How can one small protein fit both a greasy pocket and an exposed helix studded with charges? Buried surfaces call for nonpolar packing, while every polar group taken out of water needs a new partner. That was the problem posed by our target, the potato pathogenesis-related protein STH-2.

Here is the target: MGVTSYTHETTTPIAPTRLFKALVVDSDNLIPKLMPQVKNIEAEGDGSIKKMNFVEGSPIKYLKHKIHVVDDKNLVTKYSMIEGDVLGDKLESISYDLKFEAHGNGGCVCKSITEYHTKGDYVLKDEEHNEGQKQGMELFKIVEAYLLANPSVYA

And here is the starting minibinder, 76 residues long: LFFFNFALAGFKRAVDRLEFVLLNLQLALAILEDIGRKNPGNERVQEAVRETRERVEFVRRELARARREAAAEEGQ

In silico complex, binder last:
Amino acid sequence: MGVTSYTHETTTPIAPTRLFKALVVDSDNLIPKLMPQVKNIEAEGDGSIKKMNFVEGSPIKYLKHKIHVVDDKNLVTKYSMIEGDVLGDKLESISYDLKFEAHGNGGCVCKSITEYHTKGDYVLKDEEHNEGQKQGMELFKIVEAYLLANPSVYA
Amino acid sequence: LFFFNFALAGFKRAVDRLEFVLLNLQLALAILEDIGRKNPGNERVQEAVRETRERVEFVRRELARARREAAAEEGQ
């Protein structure tokens, strides 16, 4: 078992508090609204586990995130994907640390650390991370565009 | 939580992985195009539309290549 870690930064003209509300605090409501492949997001257990269910016919059936930190004062969140089809038989989990900071004139920089916890002697390839990061960035573009088009949402 | 970098390691075949990627990009593009039509003066949104179109075309070409390679292997 091993750990492979990556960092990334993304900038946007969207204010940090608006972005944090969209991607973290209210994401259970927003994501199914914006992403037709996502059927719903359900809380499980003591509420710290979020199950994202995908629609019928999707090659991905579901995934579960364990929420460790939601700090809406410092705009920090930490969570892990602990279960789901995308982990396959090579990953135990994926952990995410996100921080949202003021950047430029009213915008935000989102700083992320992603850790892949692999099973056995498997070592994650950079291309596997890079492809997953591109998928995450496409979802970010949708949320960003939505917030740009709807300036009163989470204002 | 929305920020999740999928490790696509759960897809064993390139064709399956690329089909999933293309589907998500096409859905993203449809949403972005609708927003872009309603907001023609927003350069950031227009850039997102253009980038996503380019990505769709790139992945389409990669998927076509992957399908040809899979068919050649079956013809062995």

The binder's N-terminal loop reached in among the target's strands, while its two helices lay against the target's C-terminal helix. Every structure and outcome here was computed, and none was confirmed by experiment. Each mutant was compared with its parent, the best design up to that point.

We began with F3P, in the binder's loop, where phenylalanine only grazed target Y79, L98 and G136. Once proline was in place, the binder was predicted to hold slightly more tightly, and this mutant became the parent. P3 rested against target M52, and its ring may have usefully restricted the loop.

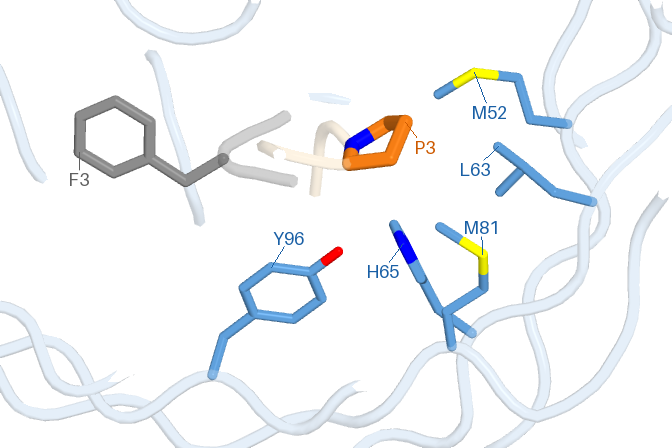
F3P near target M52, H65 and Y96, with the old binder overlaid on the new pose; the old side chain is gray, the new one orange and target residues blue. Here and below, any dashes link polar atoms that lie close in one sampled model; the text follows the consensus of the predictions, so the two can differ.

Next came N5F with A7L. The asparagine had brushed target I94, Y96, Y116 and G132, and the alanine target E128 and G132. Compared with the parent, the mutant showed no change in predicted affinity and was set aside. F5 reached target M35, V38 and F54, and L7 met target I94, Y116 and H129. Losing the backbone hydrogen bond between binder G10 and target V86 may have offset that packing.

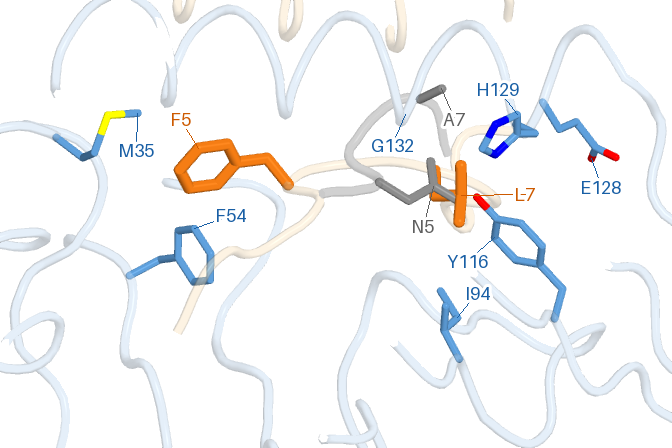
N5F and A7L, overlaid on the new pose, with target M35, F54, I94 and Y116.

F2G and A9F removed a ring lying against target I31 and L139 and enlarged an alanine beside target K90 and L91. This mutant was modelled as a slightly better binder, and both mutations were kept. G2 preserved a backbone hydrogen bond to target Y79, while F9 settled among target L91, Y116, L124 and E128. That packing plausibly helped, though this pair alone could not assign credit.

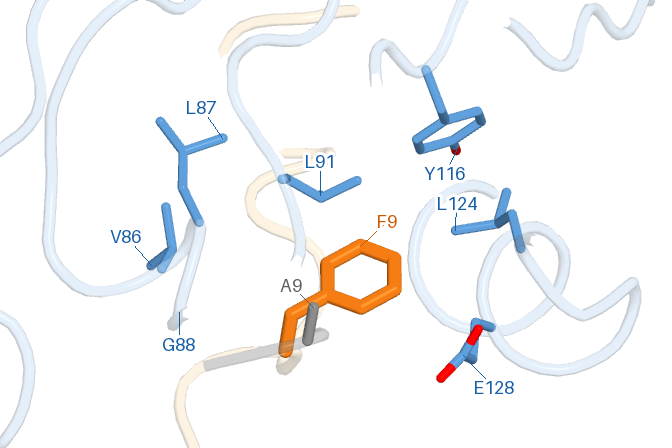
A9F among target L91, Y116, L124 and E128.

F9R then replaced that ring, while L23H changed a first-helix leucine touching target Q37. With these mutations, the binder was predicted to bind more loosely, so the parent stayed. R9 formed a salt bridge with target D89 but left target Y116, L124 and E128, and H23 found no stable partner. Perhaps the ion pair could not repay the lost packing.

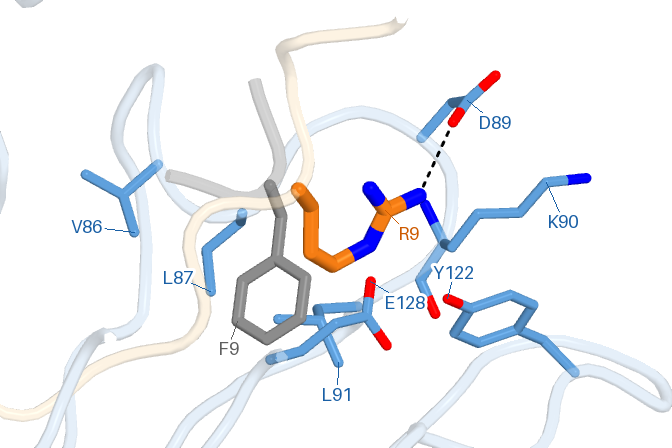
F9R with target D89, K90 and L91.

F20Y added a hydroxyl to a first-helix ring lying on target P59 and I60. Relative to the parent, the mutant showed a gain in computed affinity and was carried forward. Tyrosine touched the same residues, so its contacts did not explain the gain. Further along, binder I31 picked up target I142, and binder A48 met target K141.

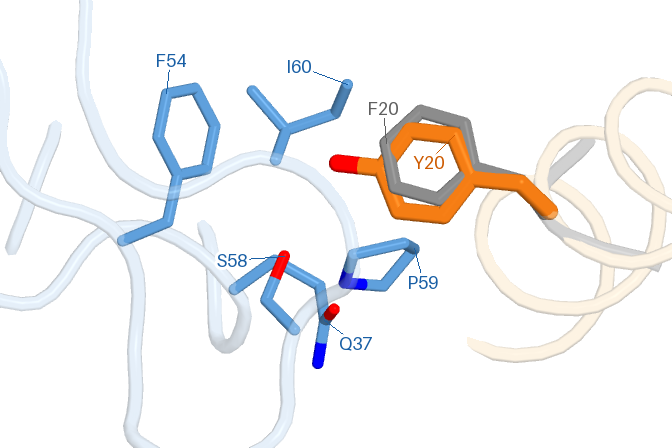
F20Y beside target S58, P59 and I60.

What about F9L with G10Q? The phenylalanine sat against target L91, Y116, L124 and E128, and both old residues made backbone hydrogen bonds to target V86. The mutant was predicted to be about as good a binder as the parent, which remained. L9 kept its backbone bond and target L91 and E128, while Q10 leaned on target D85 and V86. Leucine seemed an adequate substitute in this pairing.

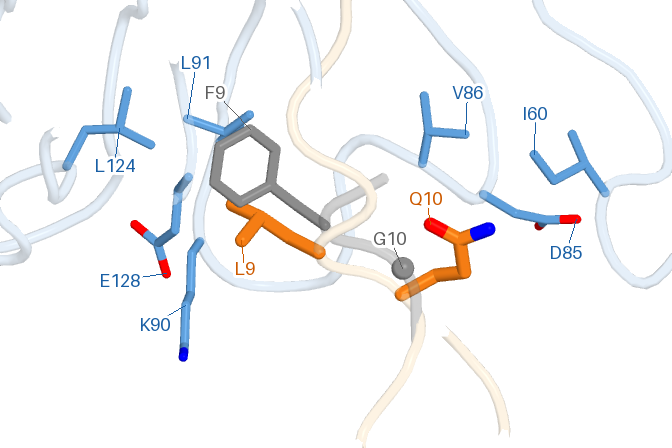
F9L and G10Q with target D85, V86, L91 and E128.

G2T and Y20I changed the glycine bonded to target Y79 and the tyrosine covering target P59 and I60. Once both were made, modelled binding was looser, and neither was kept. T2 gained a hydrogen bond to target L23 and some packing, but I20 reached only target P59. I suspect the missing ring, although threonine could have contributed.

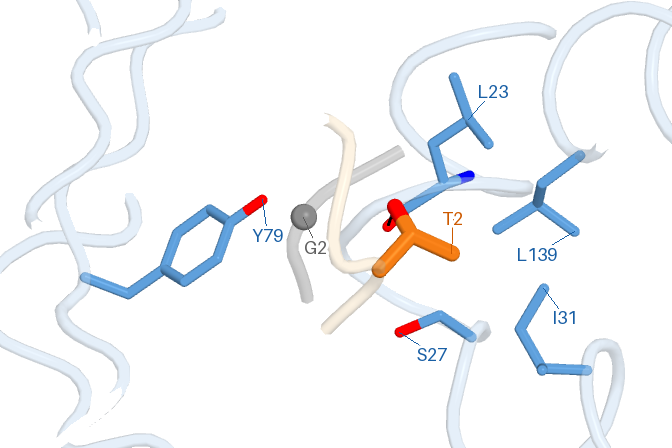
G2T with target L23, I31, Y79 and L139.

F9A, on its own, took the ring away from target L91, Y116, L124 and E128. Against the parent, it showed a loss of predicted affinity and was dropped. Alanine merely skimmed the patch, and its backbone bond to target V86 was gone. This isolated change suggested that position 9 needed nonpolar bulk.

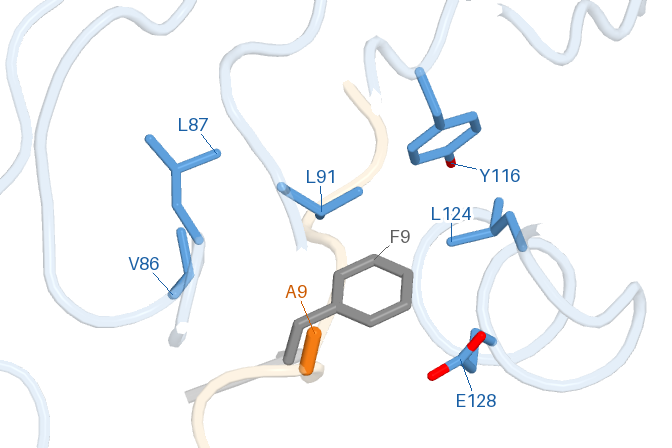
F9A with target V86, L91, Y116 and L124.

F4T put a small polar residue where the loop's phenylalanine touched target L98, C110 and F140. The mutant was computed to bind about as well as the parent, which we retained. T4 made a backbone hydrogen bond to target G136, and binder L1 and G2 bonded to the backbone of target L23, possibly compensating for the ring.

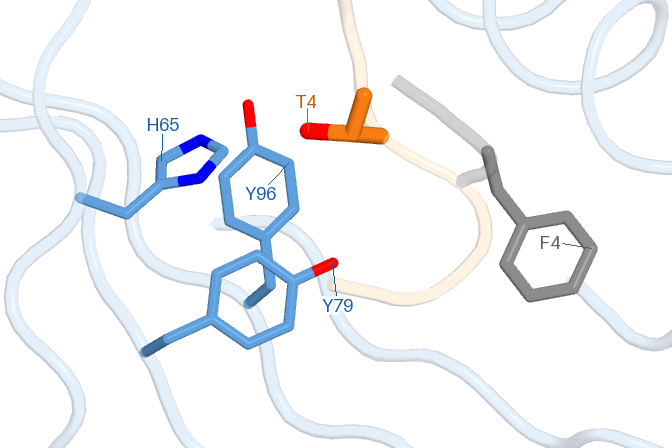
F4T, overlaid on the new pose, near target H65, Y79 and Y96.

N5L replaced an asparagine hydrogen-bonded to target Y96 and T114. With leucine installed, the binder was expected to bind as before, and the parent stood. L5 nestled against target Y96, G132, Q133 and G136, in what looked like an even trade of hydrogen bonding for packing.

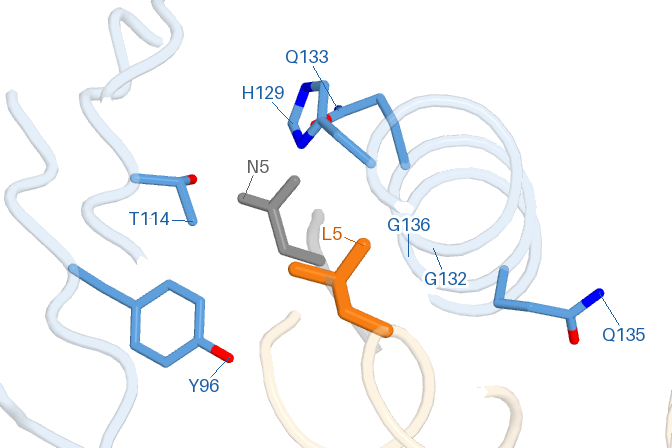
N5L with target Y96, T114, G132 and Q133.

F4L came with A48S, altering the ring on target L98, C110 and F140 and a second-helix alanine against target K141. Compared with the parent, this mutant showed a slight gain in predicted affinity, and both mutations went forward. L4 touched target L139 and bonded to the backbone of target G136, while S48 stayed on target K141. Threonine had made that same bond without benefit, so the bond alone was an unlikely explanation, and neither mutation could claim the credit.

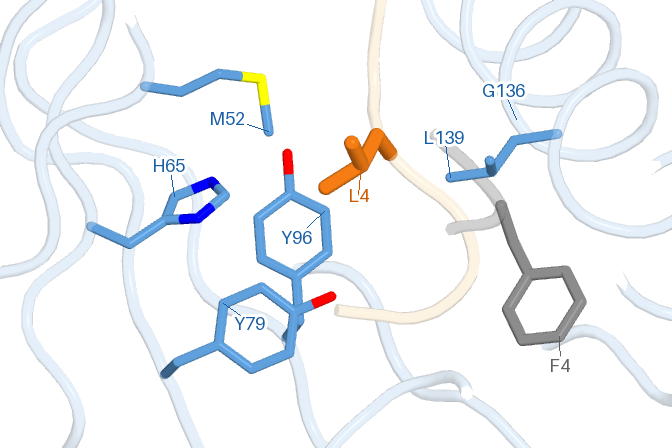
F4L, overlaid on the new pose, with target Y79, G136 and L139.

P3N and I35M changed the loop proline on target L98 and a first-helix isoleucine on target A145. The mutant was modelled as roughly the parent's equal and was not kept. N3 bonded through its backbone to target Y79, and M35 extended to target Y146. Binder R17, however, lost its salt bridge to target E131, perhaps cancelling any advantage.

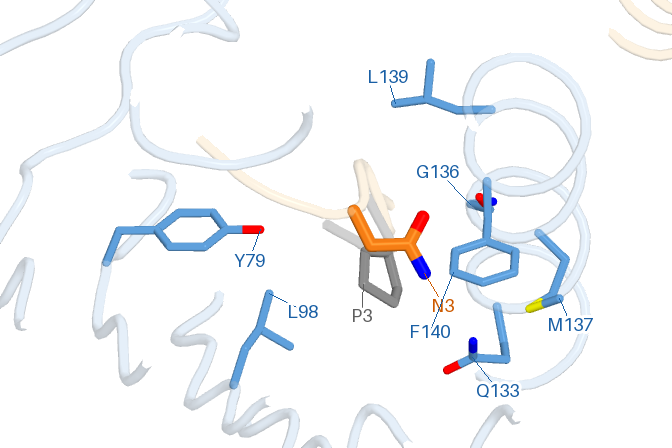
P3N with target Y79, L98 and G136.

Y20F removed the hydroxyl from the ring on target P59 and I60. Once it was gone, the binder was predicted to hold more loosely, so tyrosine stayed. Phenylalanine kept the same neighbours, leaving no local explanation, but the exchange had now favored tyrosine in both directions. Conceivably a polar tip suited a ring lying partly in water.

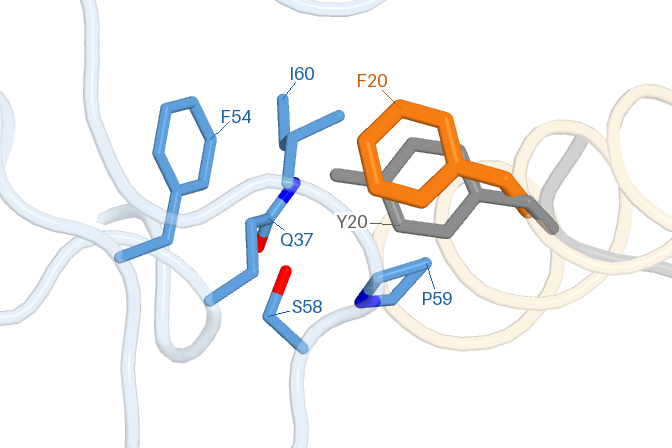
Y20F beside target S58, P59 and I60.

F6I exchanged a loop ring resting on target F54 for a branched side chain. Next to the parent, the mutant showed essentially no change in computed affinity and was passed over. I6 left target F54 and made a backbone hydrogen bond to target G132, suggesting that the aromatic contact was replaceable.

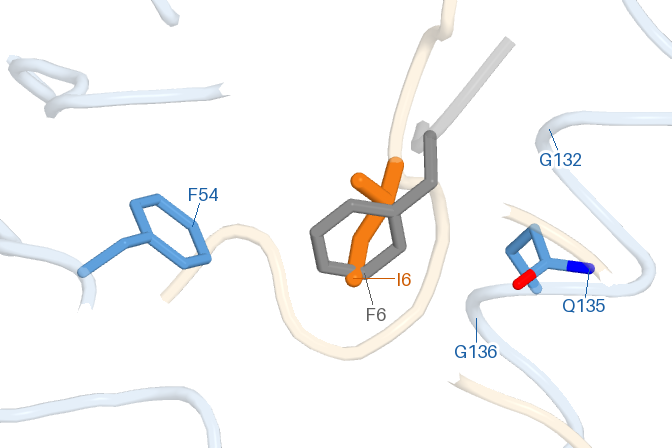
F6I with target F54, G132 and Q135.

L32H and S48K involved both binder helices: leucine had lain against target K141 and I142, and serine against that same lysine. This mutant was predicted to be a far worse binder and was discarded. It gave no reliable pose from which to read contacts. Histidine may have spoiled a nonpolar seam, the new lysine may have repelled target K141, or both.

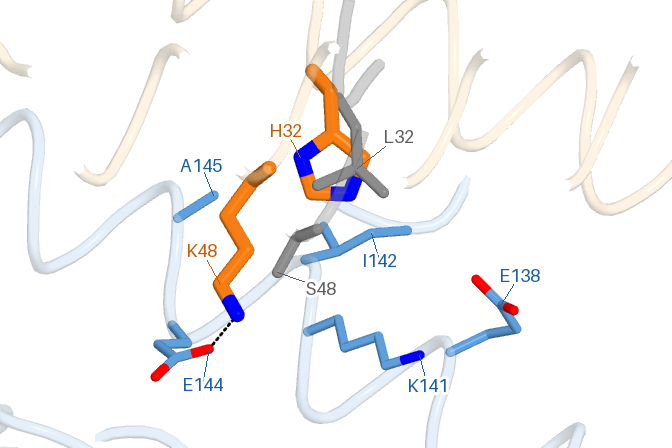
L32H and S48K with target E138, K141 and I142.

N42M lay in the loop joining the binder's helices, where asparagine scarcely reached target L148. With methionine there, modelled binding remained as before, and so did the parent. M42 covered target L148 and A149, but extra packing at this edge apparently mattered little.

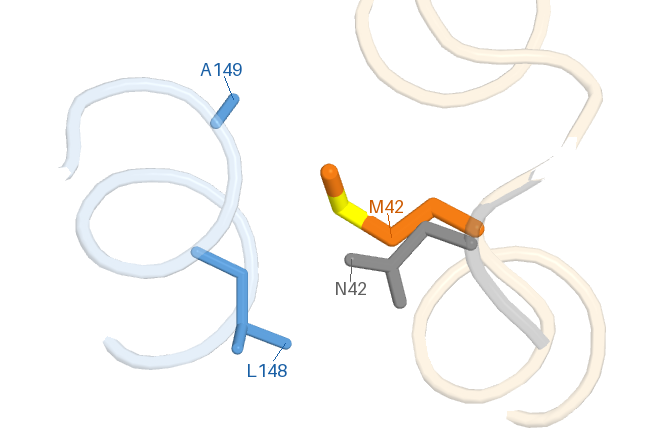
N42M beside target L148 and A149.

F6T and I35L replaced the ring on target F54 and the isoleucine on target A145. In comparison with the parent, the mutant showed no real change in predicted affinity and was left behind. T6 moved against target M81, V86 and I94, while L35 kept target A145. The loop seemed again to have found an equivalent arrangement.

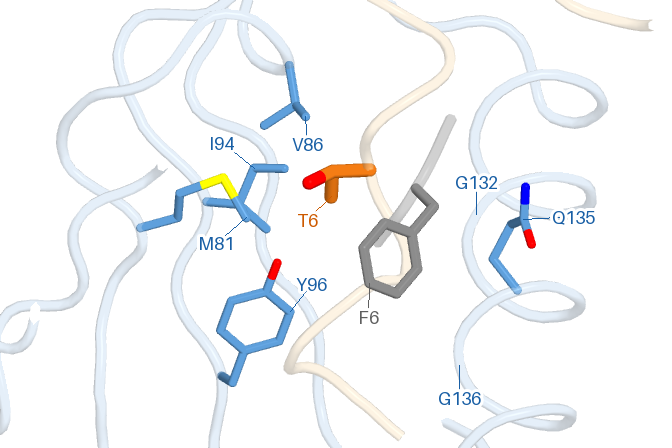
F6T with target M81, V86 and I94.

The best design overall therefore carried F2G, F3P, F4L, A9F, F20Y and A48S. It was predicted to bind far better than the start, with a confidently modelled interface.

Here is its sequence: LGPLNFALFGFKRAVDRLEYVLLNLQLALAILEDIGRKNPGNERVQESVRETRERVEFVRRELARARREAAAEEGQ

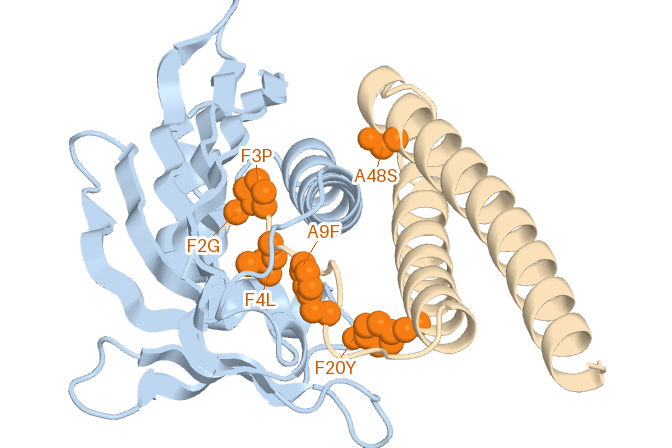
The final complex, with the target pale blue, the binder pale orange and side chains that differ from the start as orange spheres.

So what did this target want? Most clearly, the predictions favored tyrosine at binder position 20, over target P59 and I60, and a large nonpolar side chain at binder position 9, against target L91 and L124. Phenylalanine served at 9, as did leucine alongside G10Q. Earlier in the binder's loop, backbone hydrogen bonds reached target L23, Y79, Y96 and G136, and positions 3 to 6 tolerated varied side chains.

Along the helices, the models placed nonpolar binder A28, I31, L32, I35 and V45 over target I142, A145 and L148, with methionine or leucine also tolerated at binder position 35. Salt bridges joined binder K12, R17, R44 and E51 to target D89, E131, E144 and K141, respectively, though none was tested by mutation. The predictions argued against alanine at binder position 9 and phenylalanine at 20 and, less certainly because they came in pairs, arginine at 9 and isoleucine at 20. Above all, they disfavored combining histidine at 32 with lysine at 48, and favored leucine and a small neutral residue there, beside target K141.